Student: What are we starting from, and how does the binder sit?

Tutor: The target is a hemerythrin-like domain-containing protein from Betaproteobacteria.

Student: Its sequence is: MRNPFSTETVGFDTPIAMLIACHDRVRHYAALLPKLAEHVSTHGADAEAARAAAAVLRYFDVAAPLHHQDEDDLLFPLLHERGDEALRGAIDELHAEHDVLGAQWQALRPALIALTEGRAATLGEDAARCFASDYPAHAAREELEVYPCVAVLLSTGELADIGRRMADHRSTQQVKK

And the starting minibinder, 67 residues long, is: SSKKVEELSDKEKLAFINFLEFELDDENADEMRELLEEGKTDPEKRKELHKKLAEADRKFRKKYLGQ

The predicted pose of the binder on its target:
Amino acid sequence: MRNPFSTETVGFDTPIAMLIACHDRVRHYAALLPKLAEHVSTHGADAEAARAAAAVLRYFDVAAPLHHQDEDDLLFPLLHERGDEALRGAIDELHAEHDVLGAQWQALRPALIALTEGRAATLGEDAARCFASDYPAHAAREELEVYPCVAVLLSTGELADIGRRMADHRSTQQVKK
Amino acid sequence: SSKKVEELSDKEKLAFINFLEFELDDENADEMRELLEEGKTDPEKRKELHKKLAEADRKFRKKYLGQ
Repeated sequence: MRNPFSTETVGFDTPIAMLIACHDRVRHYAALLPKLAEHVSTHGADAEAARAAAAVLRYFDVAAPLHHQDEDDLLFPLLHERGDEALRGAIDELHAEHDVLGAQWQALRPALIALTEGRAATLGEDAARCFASDYPAHAAREELEVYPCVAVLLSTGELADIGRRMADHRSTQQVKK
Repeated sequence: SSKKVEELSDKEKLAFINFLEFELDDENADEMRELLEEGKTDPEKRKELHKKLAEADRKFRKKYLGQ
């Protein structure tokens, strides 16, 4: 619910909406990986493959880690402390999944780098499909089982603090050309 | 606490621009960073940036908050 005595601010005063927006990007970029694997198998390492690989690399090297950092450092600890046994269990599993998804990403990354450089590479179709299935399922579970608990367990002031800290995570990040 | 666009620090504006670019694929992020820098000494560029940030925020809120 909006504060009726202040103008809405841009940016980080709606941290859950921002996390959900990131999930839309996760779904988008993860879905590109099986398509890229198929494209490379039929057309090779062409300019279209290089462009798609670069976009996927940029997202998962930069934005996805920030998203997990927001959850692991700011949101999950508070919900875990205050939630019931079911919520704590879900958070423990989702937190561990961040490491698993990270490892899956690191396995896919070398082929994508080669493609951005115009070098022949095989992007593993099974690995791409697993990542494209596992990451959206992870995101959906957060949206179904964790984020709805926020309104019950956290105050408006605590959400505002999370938003400020999310901004801090992003205010020191350099954009490379 | 909630702030209007013009009340955000330059650091907070940059953080939002980075969010727009990296997490929402906003195509205008480079332009907005240039306006942020130019707007330190040019009030017209600062106003242009504030308009763009407010417009991007409105689109984000409409999509994800139903506003």

Tutor: The binder's first and third helices make most of the contacts. Its Phe19 rests on the target's Phe12 and Met18, its Phe22 on Arg58 and Val62, and its opening loop lies along the target's loop around Val10. All structures here are computed, and every change in binding reflects how a prediction model rates the interface, with nothing measured. Each mutant is compared with the template, meaning the best design so far.

Student: Is the interaction likely to be reinforced by the binder replacement Glu23→Met?

Tutor: Yes, it is predicted to be reinforced, and this becomes the template. Glu23, in the first helix, forms a salt bridge with the target's Arg170. Methionine gives that up and lies against the target's Ala21, Cys22 and Arg25, suggesting that this spot rewards nonpolar packing over a charge pair.

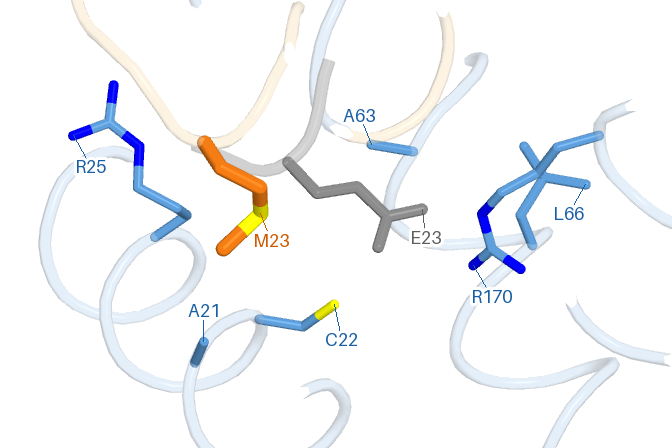
Glu23→Met near the target's Ala21, Cys22, Arg25 and Arg170, with the old side chain gray, the new one orange and target residues blue. In every panel, a dashed line is a polar contact in that particular model; some don't hold up in repeat predictions, and the text doesn't count them.

Student: Should Lys11→Ile with Phe16→Gly bind worse than the template?

Tutor: Yes, far worse by prediction, and the model cannot place the binder reliably. In the template, Lys11 pairs with the target's Asp168 and Phe16 covers its Gly11 and Phe12. Glycine removes that cover and may loosen the first helix, but either replacement could be responsible.

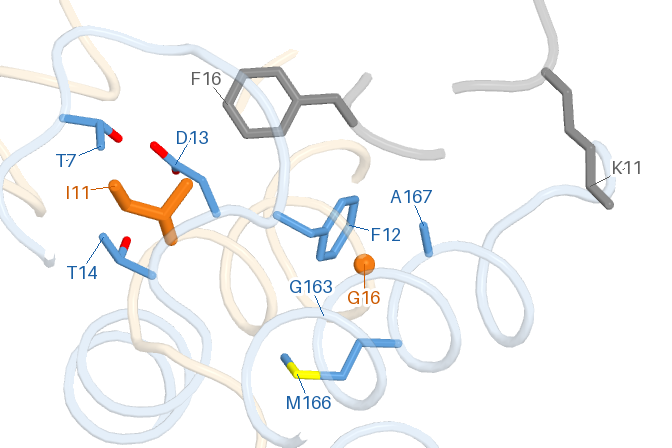
Phe16→Gly and Lys11→Ile, laid onto the earlier pose, near the target's Phe12, Met166 and Ala167.

Student: Could Phe22→Glu with Asp30→Glu boost binding?

Tutor: No, it is predicted to reduce binding. The binder's Phe22 nestles among the target's Arg58, Tyr59, Val62 and Ala63, a largely nonpolar patch that glutamate only grazes. Position 30 has no lasting target contact either way, so the lost ring is the likelier cause.

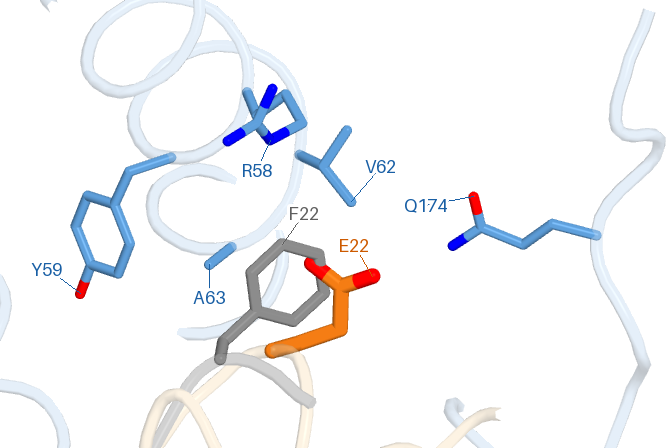
Phe22→Glu beside the target's Arg58, Tyr59, Val62 and Ala63.

Student: Does Asn28→Asp with Arg58→Lys gain or lose affinity?

Tutor: It gains predicted affinity, and both replacements enter the template. These binder positions, in the second and third helices, hold no steady contact with the target before or after, and the binder's Lys11 loses its salt bridge. The contacts don't explain the gain.

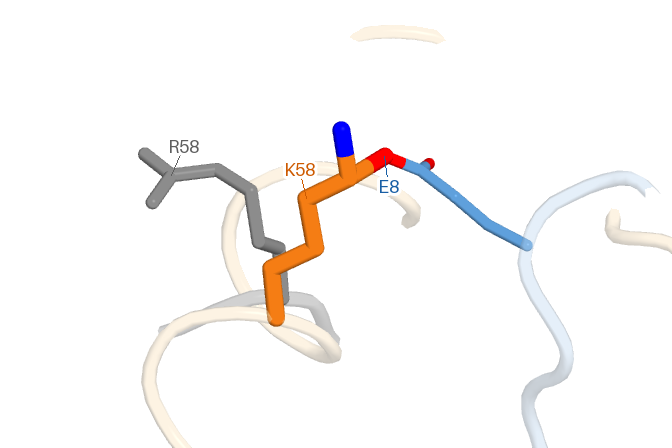
The binder's Arg58→Lys near the target's Glu8.

Student: Is Asp57→Tyr likely to reinforce the interaction?

Tutor: No, the modelled interaction is left about as is, so the template stays. Asp57, in the third helix, touches the target's Val10. Tyrosine also reaches Thr9 and hydrogen-bonds to the backbone of Gly11, but the binder's Arg61 loses its bond to Thr9, perhaps cancelling the benefit.

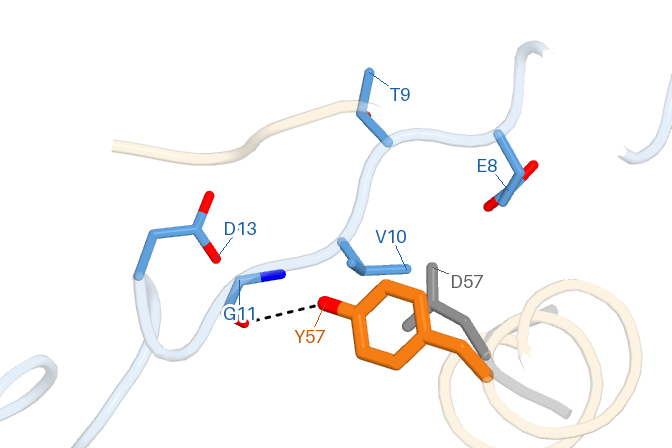
Asp57→Tyr beside the target's Thr9, Val10 and Gly11.

Student: Would Arg33→Tyr with Asp57→Val be a weaker binder?

Tutor: Yes, it is predicted to be much weaker. Arg33, in the second helix, sits near the target's like-charged Arg58, whereas tyrosine lies against the target's Gln174 and Lys176. Valine touches its Glu8 and Val10. The whole binder shifts, so neither replacement can be singled out.

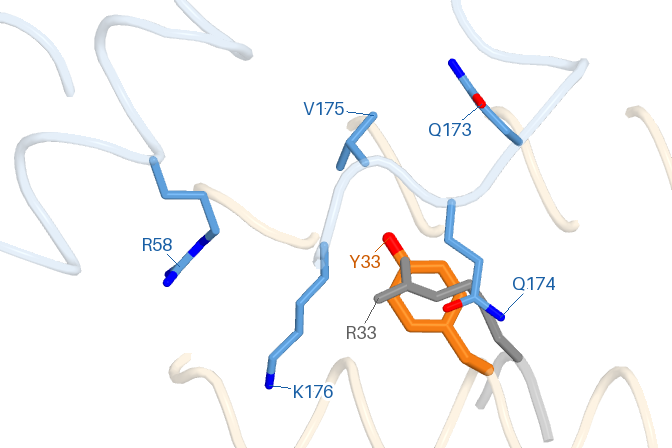
Arg33→Tyr near the target's Arg58, Gln174 and Lys176.

Student: Could Phe16→Leu with Asp57→Tyr boost binding?

Tutor: Yes, it is expected to, and both are carried forward. Leucine keeps the contact with the target's Val10 while letting go of Gly11 and Phe12, and tyrosine again bonds to the Gly11 backbone. Since Tyr57 alone changed little, leucine seems to matter, either by itself or by suiting the tyrosine on the same stretch of target loop.

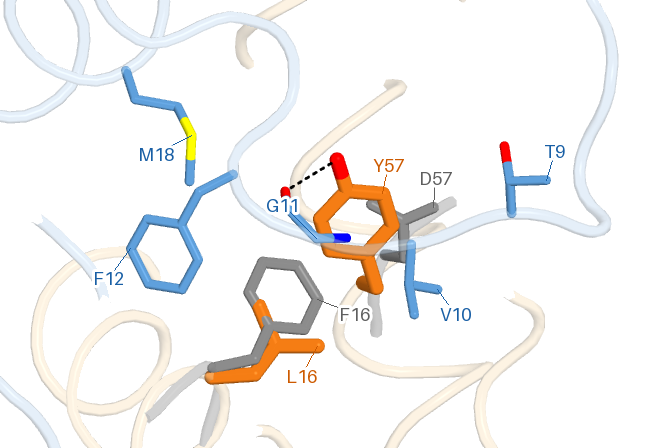
Phe16→Leu and Asp57→Tyr around the target's Val10, Gly11 and Phe12.

Student: Does Lys11→Arg gain or lose affinity?

Tutor: Neither; predicted affinity is conserved, and lysine stays. Both side chains touch the target's Ser171, and arginine adds a salt bridge to its Asp168. Such a pair may be worth little if water competes for both charges.

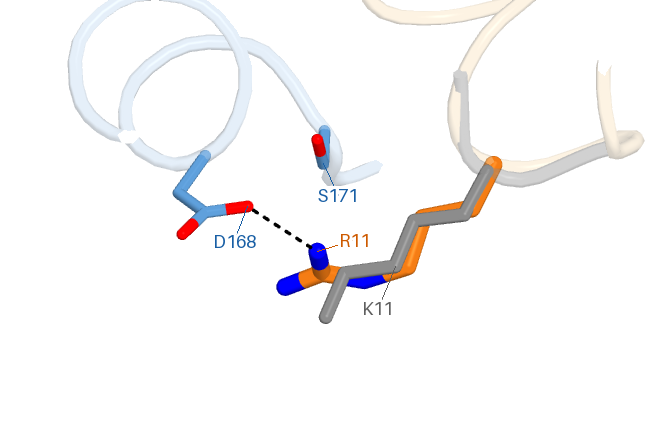
Lys11→Arg beside the target's Asp168 and Ser171.

Student: Is the interaction likely to be reinforced by Met23→Asn with Leu65→Phe?

Tutor: No, it is predicted to be severely undermined. The short, polar asparagine hardly reaches the target's Ala21, Cys22 and Arg25, where methionine fits closely. Phenylalanine meets the target's Thr14 and Ala17 more fully than leucine does. Losing methionine is the natural suspect, though the pairing leaves that unproven.

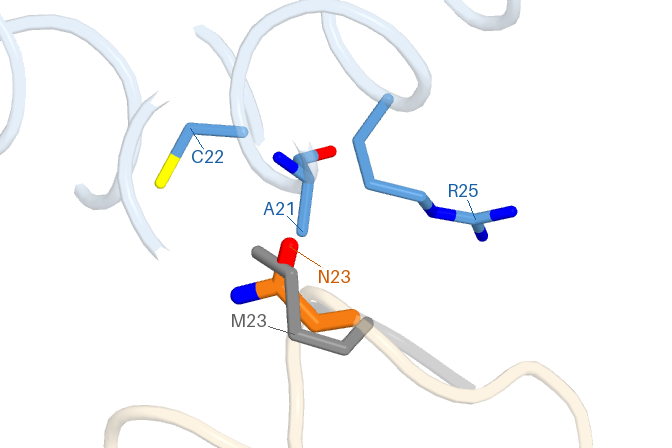
Met23→Asn facing the target's Ala21, Cys22 and Arg25.

Student: Should Leu14→Glu with Leu16→Phe bind worse than the template?

Tutor: Yes, it is expected to bind far worse. The binder's Leu14 leans on the target's Thr172 and Gln173, and glutamate loses that hold. Phenylalanine regains the target's Gly11 and Phe12, but it undoes part of the last improvement, so both may contribute.

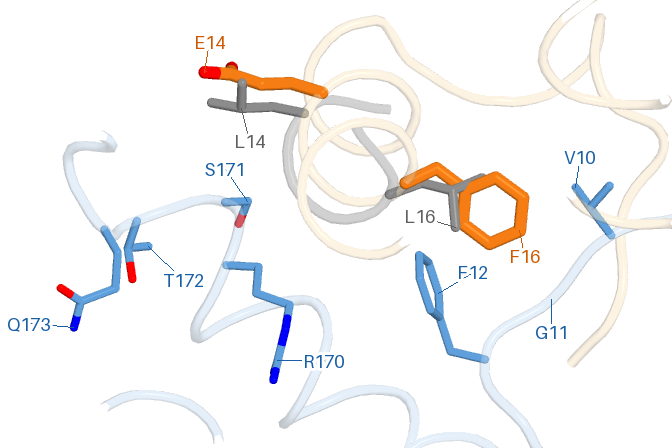
Leu16→Phe and Leu14→Glu with the target's Val10, Phe12, Thr172 and Gln173.

Student: Could Leu35→Met boost binding?

Tutor: No, computed binding stays level, and leucine is kept. Neither residue at this position in the second helix engages the target.

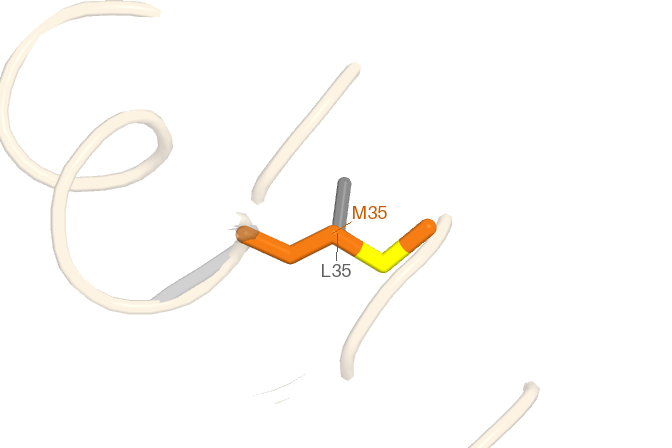
Leu35→Met, with no target residue close enough to be drawn.

Student: Does Ser2→Arg with Arg61→Gln gain or lose affinity?

Tutor: Neither, by prediction, so the template stands. The binder's Ser2 touches the target's Thr9; arginine hydrogen-bonds to it and extends to Val10 and Asp13. Meanwhile, glutamine drops the bond from the binder's Arg61 to the Thr9 backbone. One grip on this loop may simply replace another.

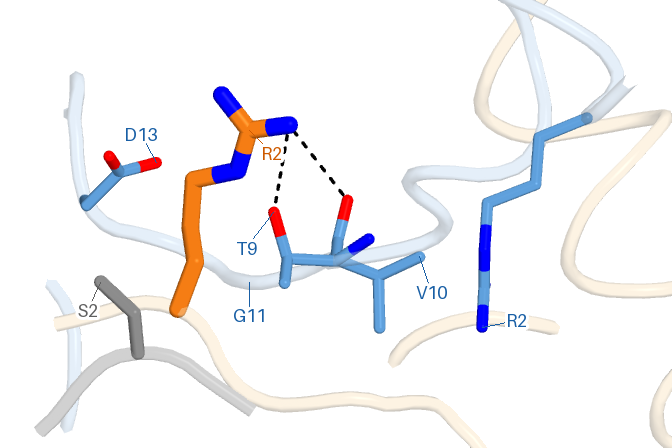
The binder's Ser2→Arg beside the target's Thr9, Val10 and Asp13.

Student: Are Met23→Asp and Arg33→Thr likely to reinforce the interaction?

Tutor: No, they are expected to undermine it. Aspartate trades methionine's packing for a salt bridge with the target's Arg25. Threonine loses arginine's contact with the target's Val175 and only brushes Lys176. The result fits a nonpolar preference at position 23, but threonine could share the blame.

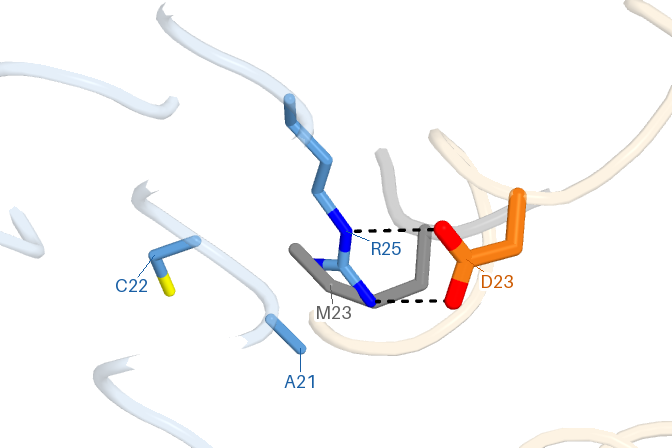
Met23→Asp near the target's Ala21, Cys22 and Arg25.

Student: Should Phe22→Leu with Lys58→Arg bind worse?

Tutor: Yes, far worse in the prediction. Leucine keeps the backbone hydrogen bond to the target's Arg25 and still touches its Val62 and Ala63, but loses its Arg58 and Tyr59. The binder's restored Arg58 reaches the target's Phe5 and pairs with Glu8. Probably this patch needs a broad ring, although the arginine also reverses part of an earlier gain.

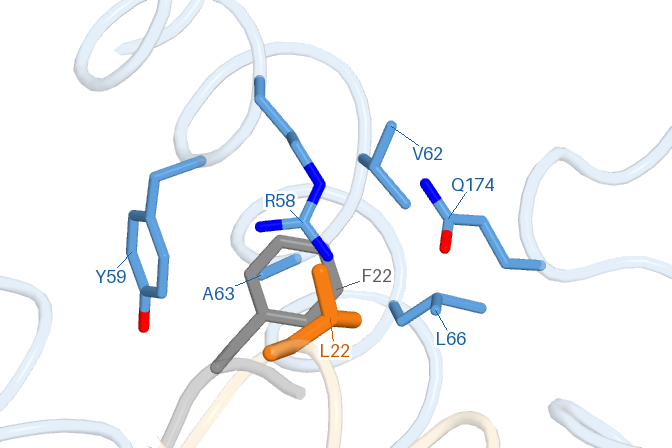
Phe22→Leu among the target's Arg58, Tyr59, Val62 and Ala63.

Student: Could His50→Phe with Tyr57→Asp boost binding?

Tutor: No, predicted binding drops. Position 50 has no steady target contact either way, while aspartate loses tyrosine's hold on the target's Val10 and Gly11. The binder shifts, and its Lys3, Val5 and Leu16 all leave Val10. Tyrosine may help anchor that loop in this template.

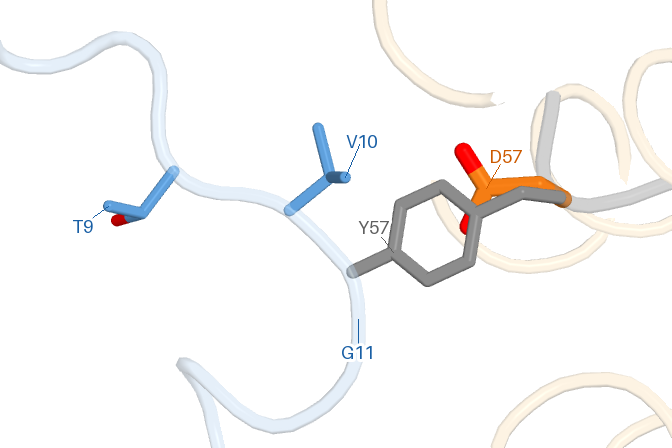
Tyr57→Asp near the target's Thr9, Val10 and Gly11.

Student: Does Leu16→Met gain or lose affinity?

Tutor: Neither; modelled affinity holds, and leucine remains. Methionine keeps the target's Val10 and adds Gly11 and Phe12, much as phenylalanine did. Touching more of this loop apparently brings no benefit in itself.

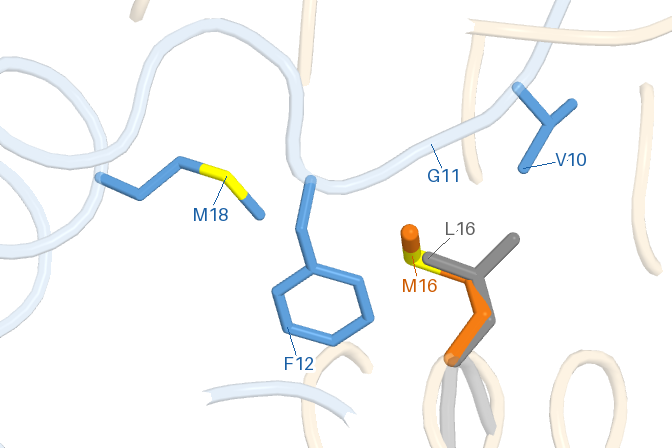
Leu16→Met beside the target's Val10, Gly11 and Phe12.

Student: Is the interaction likely to be reinforced by Lys11→Pro with Tyr57→Thr?

Tutor: No, the modelled interaction is undermined. Proline scarcely meets the target's Ser171, where lysine rests, and could disturb the first helix. Threonine still touches the target's Val10 but lacks tyrosine's bond to Gly11. Either could account for the decline.

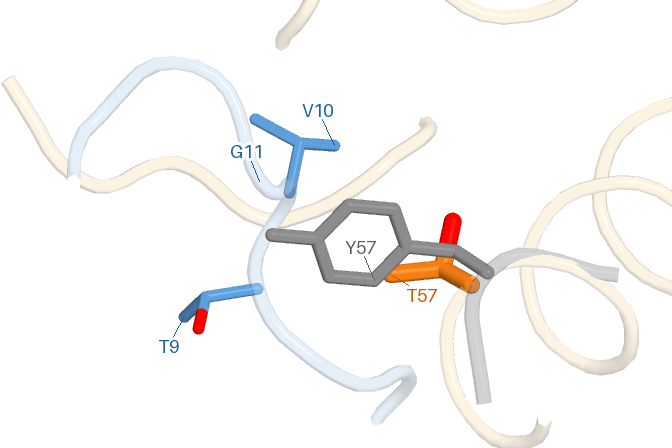
Tyr57→Thr near the target's Thr9, Val10 and Gly11.

Student: Should Arg33→Gln bind worse than the template?

Tutor: Yes, it is expected to bind worse. Glutamine removes the like charge near the target's Arg58, but loses the contact with Val175 and only skims Gln173, Gln174 and Lys176. Elsewhere, the binder's Phe19 leaves the target's Phe12, and its Met23 leaves Arg25. Arginine's fit here seems to outweigh any repulsion.

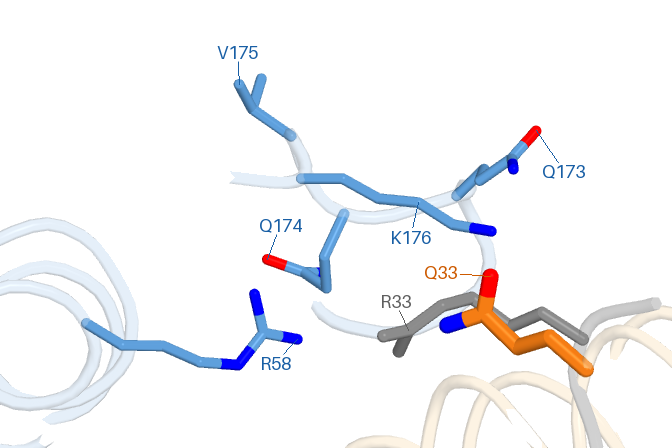
Arg33→Gln near the target's Arg58, Gln174, Val175 and Lys176.

Student: Which design comes out best overall?

Tutor: The template carrying Glu23→Met, Asn28→Asp, Arg58→Lys, Phe16→Leu and Asp57→Tyr. It is predicted to bind far better than the start, with a confidently modelled interface.

Its sequence is: SSKKVEELSDKEKLALINFLEFMLDDEDADEMRELLEEGKTDPEKRKELHKKLAEAYKKFRKKYLGQ

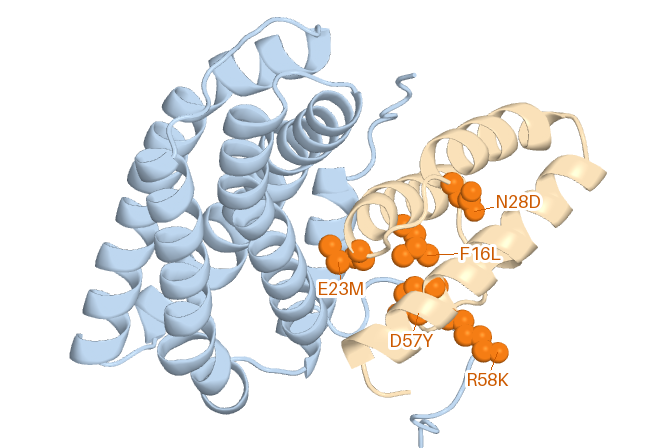
The final complex, with the target pale blue, the binder pale orange and the side chains that differ from the start as orange spheres.

Student: So what does this target want from a binder?

Tutor: The predictions favor a largely nonpolar face on the binder's first helix. Met23 against the target's Ala21, Cys22 and Arg25 is the clearest case, since it improves on glutamate by itself. Paired replacements also point to an aromatic Phe22 by the target's Tyr59 and Val62, and to Leu14 by its Thr172 and Gln173. The binder's Ala15, Phe19, Phe60 and Tyr64 pack on the target too, but were never varied.

Around the target's Val10, the predictions favor leucine or methionine at binder position 16, with Tyr57 bonding to the loop's backbone. Position 11 accepts lysine or arginine, and position 33 does best with arginine despite the nearby positive charge.

They argue against polar or acidic side chains at binder positions 14, 22 and 23, against shrinking Phe22 and, less certainly, against glycine or proline in the first helix. On this target, an added salt bridge is no reason by itself to expect tighter binding.